Tuning a minibinder against a Flavobacteriales AAA domain-containing protein

A phenylalanine sits in a target loop, just ahead of a run of charged side chains. It is the most distinctive residue of this site on an AAA domain-containing protein from Flavobacteriales, whose sequence here may be a single domain. All structures and binding effects below come from computational prediction, not laboratory measurement.

Target: MKKAIIIKGKQHAGKSTTIREVCKRLNPQKIYILNTDEKKLEQEKIEKICNNIYLISVKDKWILVFAGSPTELKINISFAIEVCIELEIDISFMLVSTRSFERKKNFNTYEKLKDKGYNIIDTILINKIEQENFEETEEWEERIEKIINTIKQNLNI

Starting 91-residue binder: MSKTVANLKKVVEEILNDKEALENFGPEGIEKLDKFHNGLGRDPNVKAEADFARFADIMADLEEALVNEDKAGAREALRKIEEHYEKILAQ

Modelled complex:
Amino acid sequence: MKKAIIIKGKQHAGKSTTIREVCKRLNPQKIYILNTDEKKLEQEKIEKICNNIYLISVKDKWILVFAGSPTELKINISFAIEVCIELEIDISFMLVSTRSFERKKNFNTYEKLKDKGYNIIDTILINKIEQENFEETEEWEERIEKIINTIKQNLNI
Amino acid sequence: MSKTVANLKKVVEEILNDKEALENFGPEGIEKLDKFHNGLGRDPNVKAEADFARFADIMADLEEALVNEDKAGAREALRKIEEHYEKILAQ
């Protein structure tokens, strides 16, 4: 069964920054932007992960990453999954950011993931870390390690 | 007070009145709040997208309050949800 983690938070809570750090620490072999309009992969640098859709390869397993929420990206999560299927990419895990609550009807990330057969194994609510040196805080490290450990455990990596 | 809002209020008050339940509020509770909000999106009384968006903002405050064990904040969010729904019904 395919598995997903949802990173949930208000605007400016640090969802994309959190996802970028998680991706960096997973030490991926390959990093691509998923271009859903042209249905292709575009190479990208890990330091440039931000509000976009990415595919990363970690120990020969593909992780589909929504570093911006589907609402912010204006991309149907189901369509992104279908593009991956058309590209013959077998997604082993999804890491999806989302708003605390969707402000538009019919933008329901939980339902879309479940409809595509993904088991949502954790939902992590993040709040903005107010310290300017937030990456040096214990709260930041605990957030990142929790997500990484969950991914590694469920992918056996 | 509508049955929908009354049910949410009952569930949240049960959490707020049970120290262990409040301390253990986590992914299952978060998903329940998401399901409630999605139900408002299918509520025939909630027609305007702006009204749905306002529920989203108040629900975010409720969720944050529950995660932070902020009883007063959670009750204030519930009051705002009830007030907003009653205004919609009065239109």
């Amino acid at each position: 069964m395919k598995k997903a983690i949802i990173i949930k938070g208000k605007q400016h809570a640090g969802k994309s920054t959190t996802i970028r750090e998680v991706c960096k620490r997973l030490n991926p072999q390959k990093i691509y932007i998923l271009n859903t309009d042209e249905k292709k992969l575009e190479q990208e640098k890990i330091e440039k992960i931000c509000n976009n859709i990415y595919l990363i390869s970690v120990k020969d397993k593909w992780i589909l990453v929504f570093a911006g929420s589907p609402t912010e990206l204006k991309i149907n999560i189901s369509f992104a999954i279908e593009v991956c299927i058309e590209l013959e990419i077998d997604i082993s895990f999804m890491l999806v950011s989302t708003r605390s609550f969707e402000r538009k009807k019919n933008f329901n990330t939980y339902e879309k993931l479940k409809d595509k057969g993904y088991n949502i194994i954790d939902t992590i609510l993040i709040n903005k870390i107010e310290q300017e040196n937030f990456e040096e805080t214990e709260e930041w490290e605990e957030r990142i390690e929790k997500i990484i450990n969950t991914i590694k455990q469920n992918l056996n990596i | 007070m509508s049955k929908t809002v009354a049910n949410l209020k009952k569930v949240v008050e049960e959490i707020l009145n049970d120290k262990e339940a409040l301390e253990n509020f986590g992914p299952e509770g978060i998903e329940k709040l998401d399901k409630f909000h999605n139900g408002l999106g299918r509520d025939p009384n909630v027609k305007a997208e702006a009204d749905f968006a306002r529920f989203a903002d108040i629900m975010a405050d409720l969720e944050e309050a529950l995660v932070n064990e902020d009883k007063a904040g959670a009750r204030e969010a519930l009051r705002k949800i009830e007030e907003h729904y009653e205004k919609i019904l009065a239109q």

That phenylalanine is target F101, and the binder faces it with helices 3 and 4. Every mutation is in the binder, and each mutant is built on and compared with the incumbent, the best design so far.

With F52H, engagement with the target likely fades sharply. F52, on helix 4, lies against target R103, K104 and K105, whereas the histidine mutant cannot be placed with confidence. Arginine and lysine have long hydrocarbon stems, which probably suit a phenyl ring better than a smaller, polar one. F52 stays.

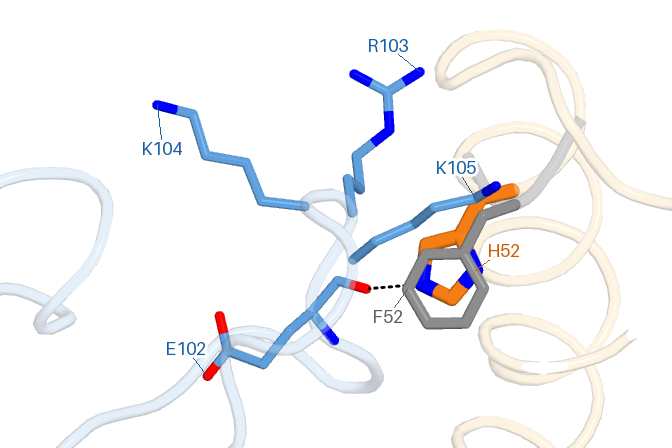
F52H beside target E102, R103, K104 and K105, with the old side chain gray, the new one orange and target residues blue. In every panel, a dashed line is a polar contact in that particular model; the text counts only contacts that most of the models share.

A56I seems to diminish predicted affinity greatly. This helix 4 alanine tucks against target F101 and R103, and with isoleucine no reliable binding arrangement emerges. There may be too little room for a branched side chain, and A56 is kept.

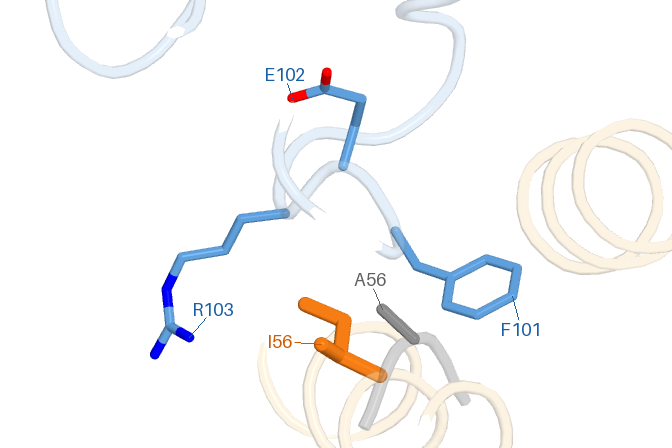
A56I beside target F101, E102 and R103.

Given P27S/N68L, the model would expect essentially unaltered binding. On helix 3, proline only grazes target D122 and T123, while serine hydrogen-bonds to the T123 backbone. Position 68, on helix 4, hardly reaches target N127 either way. The added bond brings the pair no evident benefit, and neither mutation is adopted.

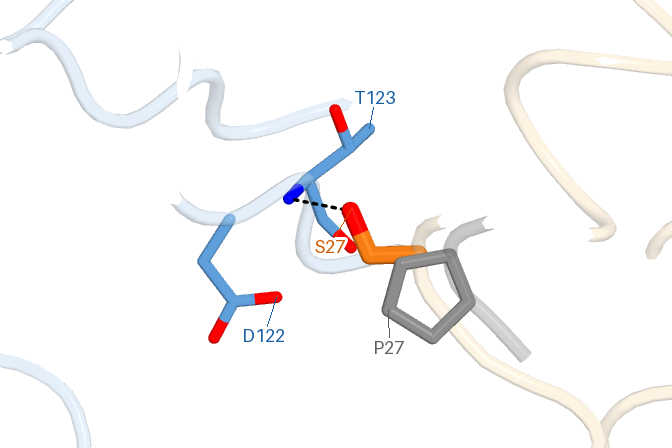
P27S beside target D122 and T123.

Predicted affinity following E63D turns out lower. Aspartate keeps this helix 4 position's salt bridge to target K8 and its contact with F101, but loses L125, plausibly because it is a carbon shorter. Elsewhere, binder N68 gains a hydrogen bond to target N127, and the A53 backbone loses its bond to target R103. The incumbent stands.

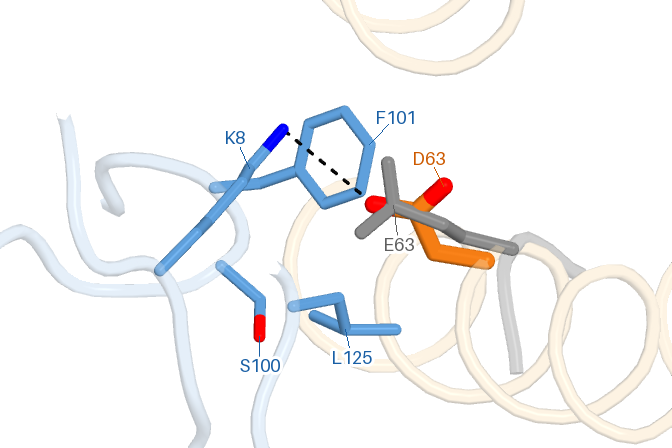
E63D among target K8, S100, F101 and L125.

The D57W mutant's engagement likely drops steeply. D57, on helix 4, forms a salt bridge with target R103, and the mutant yields no trustworthy complex. Lost charge, added bulk or both could be responsible. D57 remains.

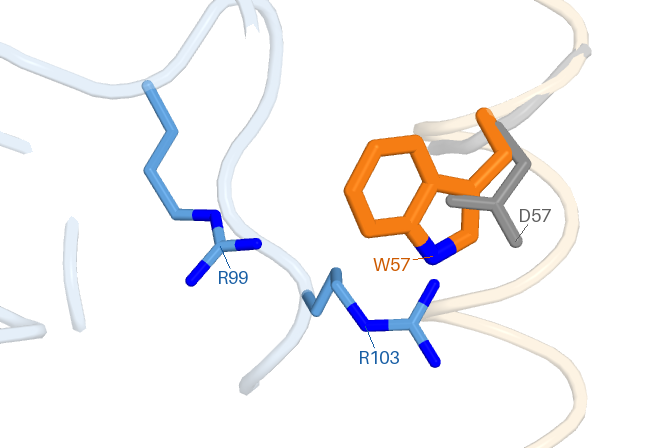
D57W laid onto the earlier design's pose, beside target R99 and R103.

A60L seems to weaken modelled binding. The helix 4 alanine only brushes target K10, S100 and F101. Leucine presses against K8, G9 and K10, but the binder shifts. Although new contacts form, binder L33 leaves target F101 and H37 loses its hydrogen bond to the target E102 backbone. The bulk apparently displaces a better fit, and the mutation is dropped.

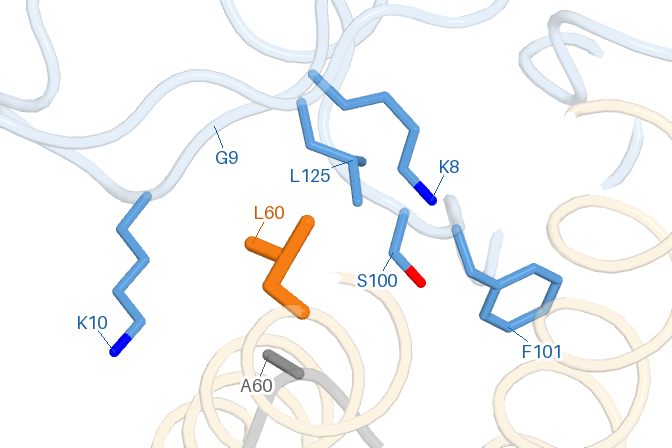
A60L among target K8, G9, K10, S100, F101 and L125.

Given K47P/A53L, the model would expect greatly diminished binding. In the binder's loop, position 47 goes from skimming target K105 to bonding with it through the backbone. On helix 4, L53 still touches target R103 but lacks alanine's backbone hydrogen bond to it, and binder A56 loses contact with that arginine. Crowding or a stiffened loop might be the cause, but the pair cannot separate them. Both are discarded.

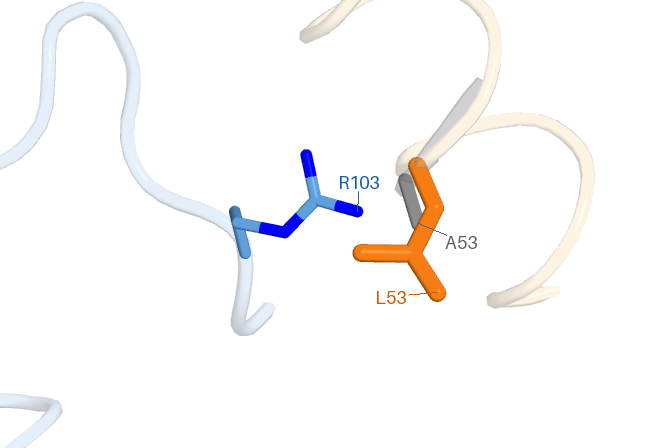
A53L beside target R103.

Computed affinity following D34E/H37F turns out about the same. On helix 3, E34 keeps the contacts with target N108 and Y110, reaches F101 and adds a salt bridge to K8. F37 rests on target F101 and E102 but cannot make histidine's hydrogen bond to the E102 backbone. Gains and losses may cancel, and the incumbent holds.

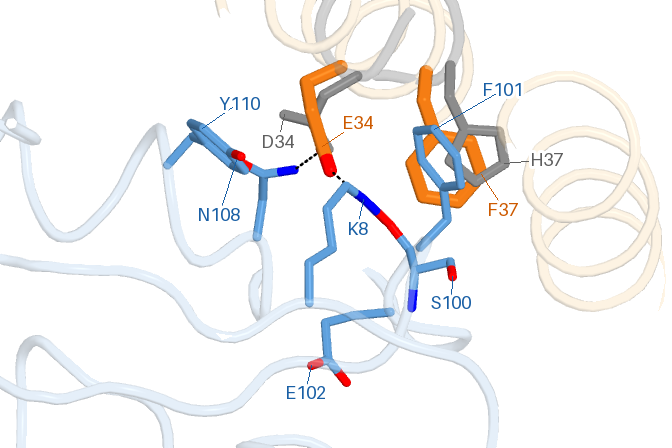
D34E and H37F among target K8, S100, F101, E102, N108 and Y110.

The E31T/H37V mutant's engagement likely falls a long way. In the incumbent's helix 3, E31 lies on target Y110 and pairs with K114, while H37 meets target F101 and E102. The mutant has no dependable placement. Short, branched replacements may fail to reach these partners or may strain the helix, though neither can be blamed individually. Neither is kept.

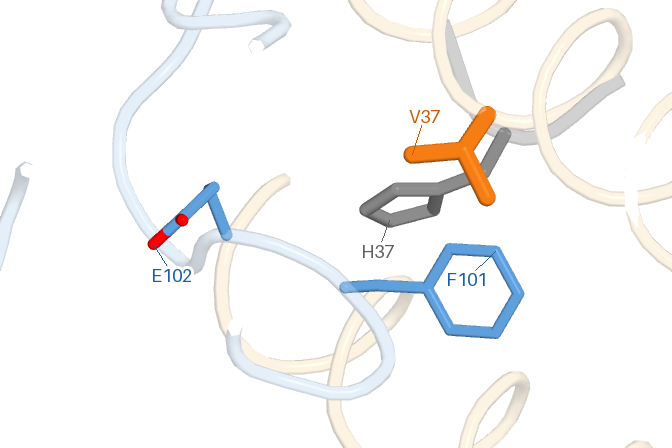
H37V beside target F101 and E102.

I30M seems to enhance predicted affinity. This helix 3 position switches from target K8 to T123, on a strand, where flexible methionine perhaps fits more easily. The contacts do not fully explain the gain, since binder E49 also loses its hydrogen bond to target K105 and E63 loses touch with target L125. This mutant becomes the incumbent.

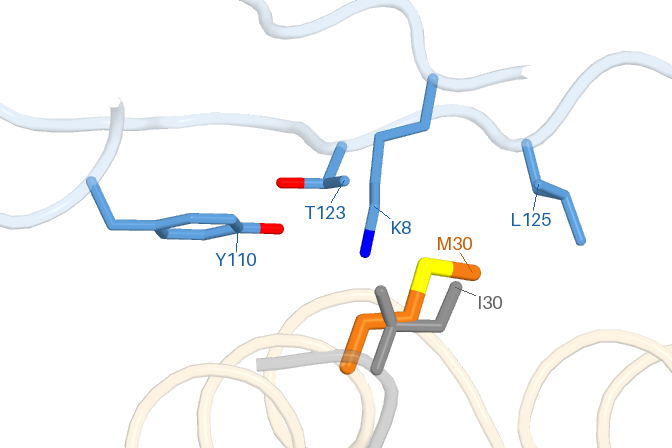
I30M among target K8, Y110, T123 and L125.

Given L33F/N38D, the model would expect weaker binding. Both are on helix 3. Position 33 still contacts target F101, and position 38 keeps its hydrogen bond to target N108 but no longer nestles against it. A new negative charge near target E111 could be unfavorable, as could a larger ring beside F101. The pair is left behind.

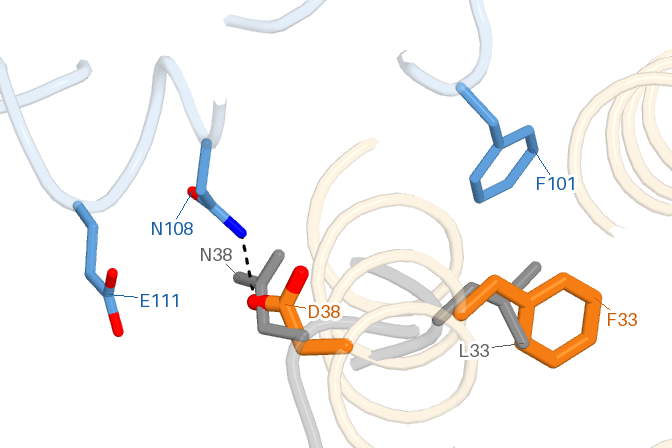
N38D and L33F beside target F101, N108 and E111.

Modelled affinity following K47A/A56F comes out lower. Loop residue A47 gains a backbone hydrogen bond to target K105, and F56 still meets target F101 and R103. However, the salt bridge from binder D57 to R103 disappears, along with hydrogen bonds made by binder H37 and A53. Together with A56I, this suggests that bulk at 56 disturbs its neighbors. The incumbent is unchanged.

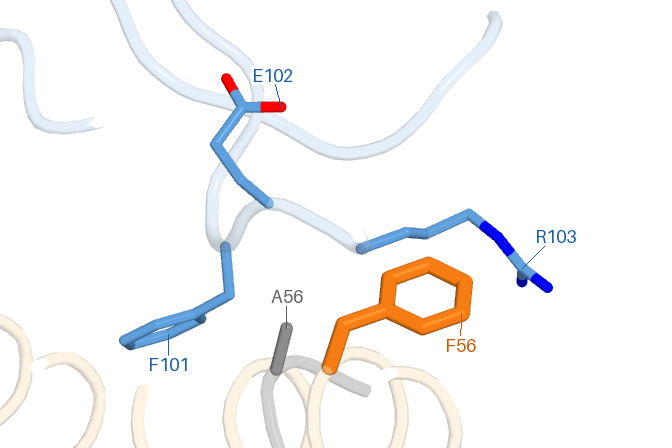
A56F beside target F101, E102 and R103.

The V67K mutant's engagement likely remains steady. Either residue at this helix 4 position leans on target L125, so lysine's stem can presumably stand in for valine. V67 is retained.

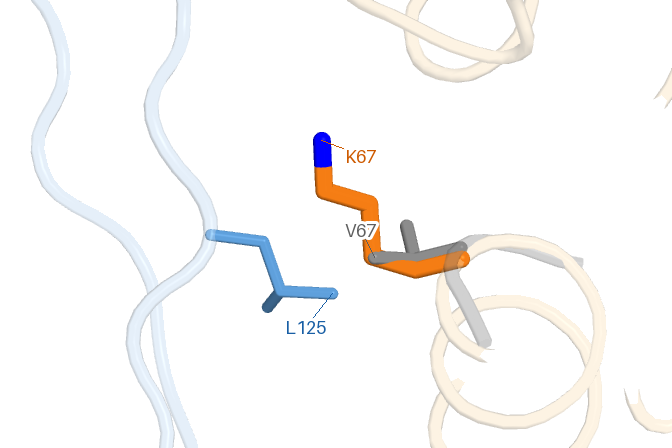
V67K beside target L125.

R42Q seems to leave predicted affinity intact. In the incumbent, this helix 3 arginine makes only glancing contact with target E111, and glutamine finds no lasting partner. There is apparently little to lose, and R42 stays.

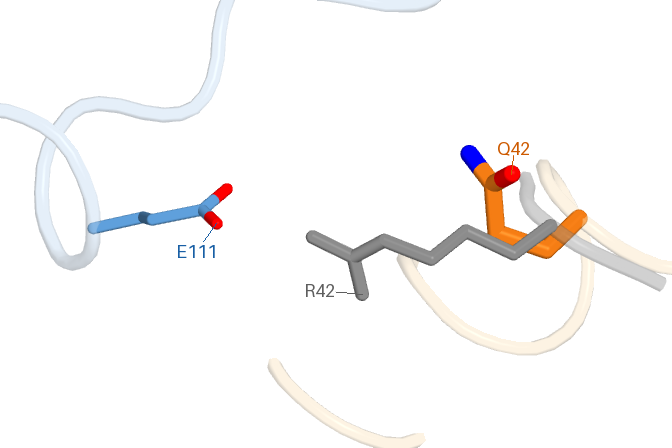
R42Q beside target E111.

Given P27H/D34Q, the model would expect improved binding. Where proline scarcely reached the target, H27 lies along I120 through T123, hydrogen-bonding to the backbones of I120 and T123 and to the T123 side chain. Q34 keeps the contact with target Y110 and adds F101, while binder E49 regains its bond to the target K105 backbone. Histidine's contacts are striking, but the credit belongs to the pair, and both join M30 in the incumbent.

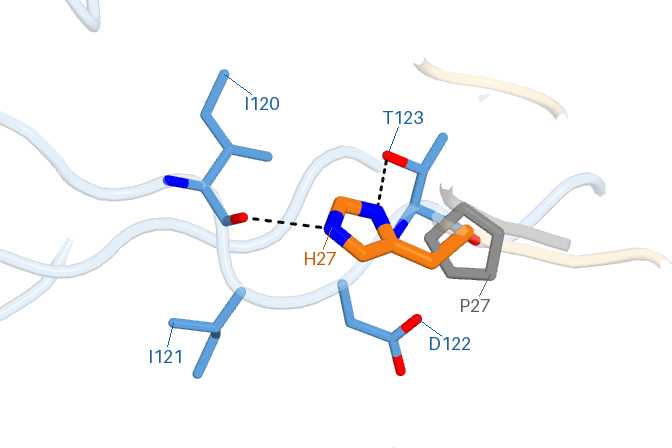
P27H beside target I120, I121, D122 and T123.

Predicted affinity following E31L/E63I turns out higher. L31 stays on target Y110, while I63 stays on target F101 and picks up L125. The glutamates' salt bridges to target K114 and K8 are gone, though binder Q34 now hydrogen-bonds to K8. Nonpolar side chains may suit these aromatic and aliphatic partners well enough to outweigh the lost charge pairs. Both mutations are carried forward.

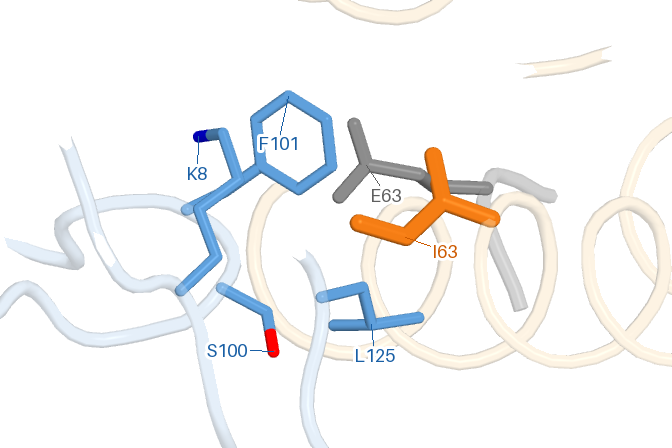
E63I among target K8, S100, F101 and L125.

The best design overall is P27H/I30M/E31L/D34Q/E63I, which has a confidently modelled interface and is predicted to bind far better than the start.

Final binder: MSKTVANLKKVVEEILNDKEALENFGHEGMLKLQKFHNGLGRDPNVKAEADFARFADIMADLIEALVNEDKAGAREALRKIEEHYEKILAQ

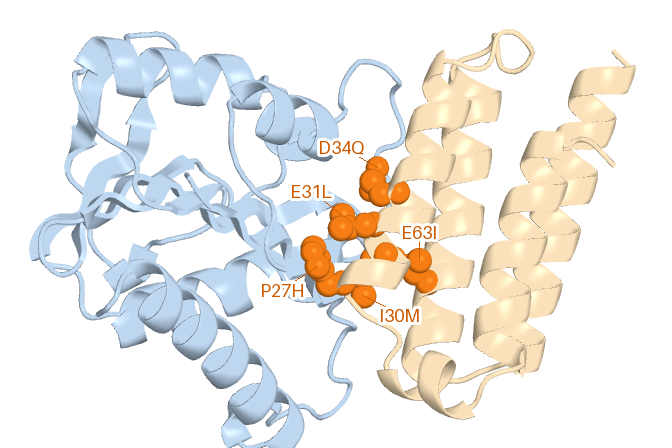
The whole final complex, with the target pale blue, the binder pale orange and side chains that differ from the start as orange spheres.

For this target, the predictions favor a largely nonpolar surround for F101, supplied by binder L33, A56, M59 and I63, with Q34 and H37 adding both packing and hydrogen bonds. They also favor hydrophobic cover nearby, with M30 on target T123 and L125 and L31 on target Y110, plus a polar ring at 27 that bonds to the target backbone. Of the adopted mutations, only I30M is tested alone.

Along the target's basic loop, R103 to K105, the preferred binder residues are phenylalanine at 52, alanine at 53 and 56, and aspartate at 57. Binder D61 and E64 pair with target K10, though neither is varied, while 42 and 67 tolerate the replacements tried. The predictions argue against adding bulk at 56, 57 or 60, and possibly 53, against histidine at 52, and against a short acid at 63. Extra contacts alone are a poor guide, especially when a larger side chain displaces those already made around target F101 and R103.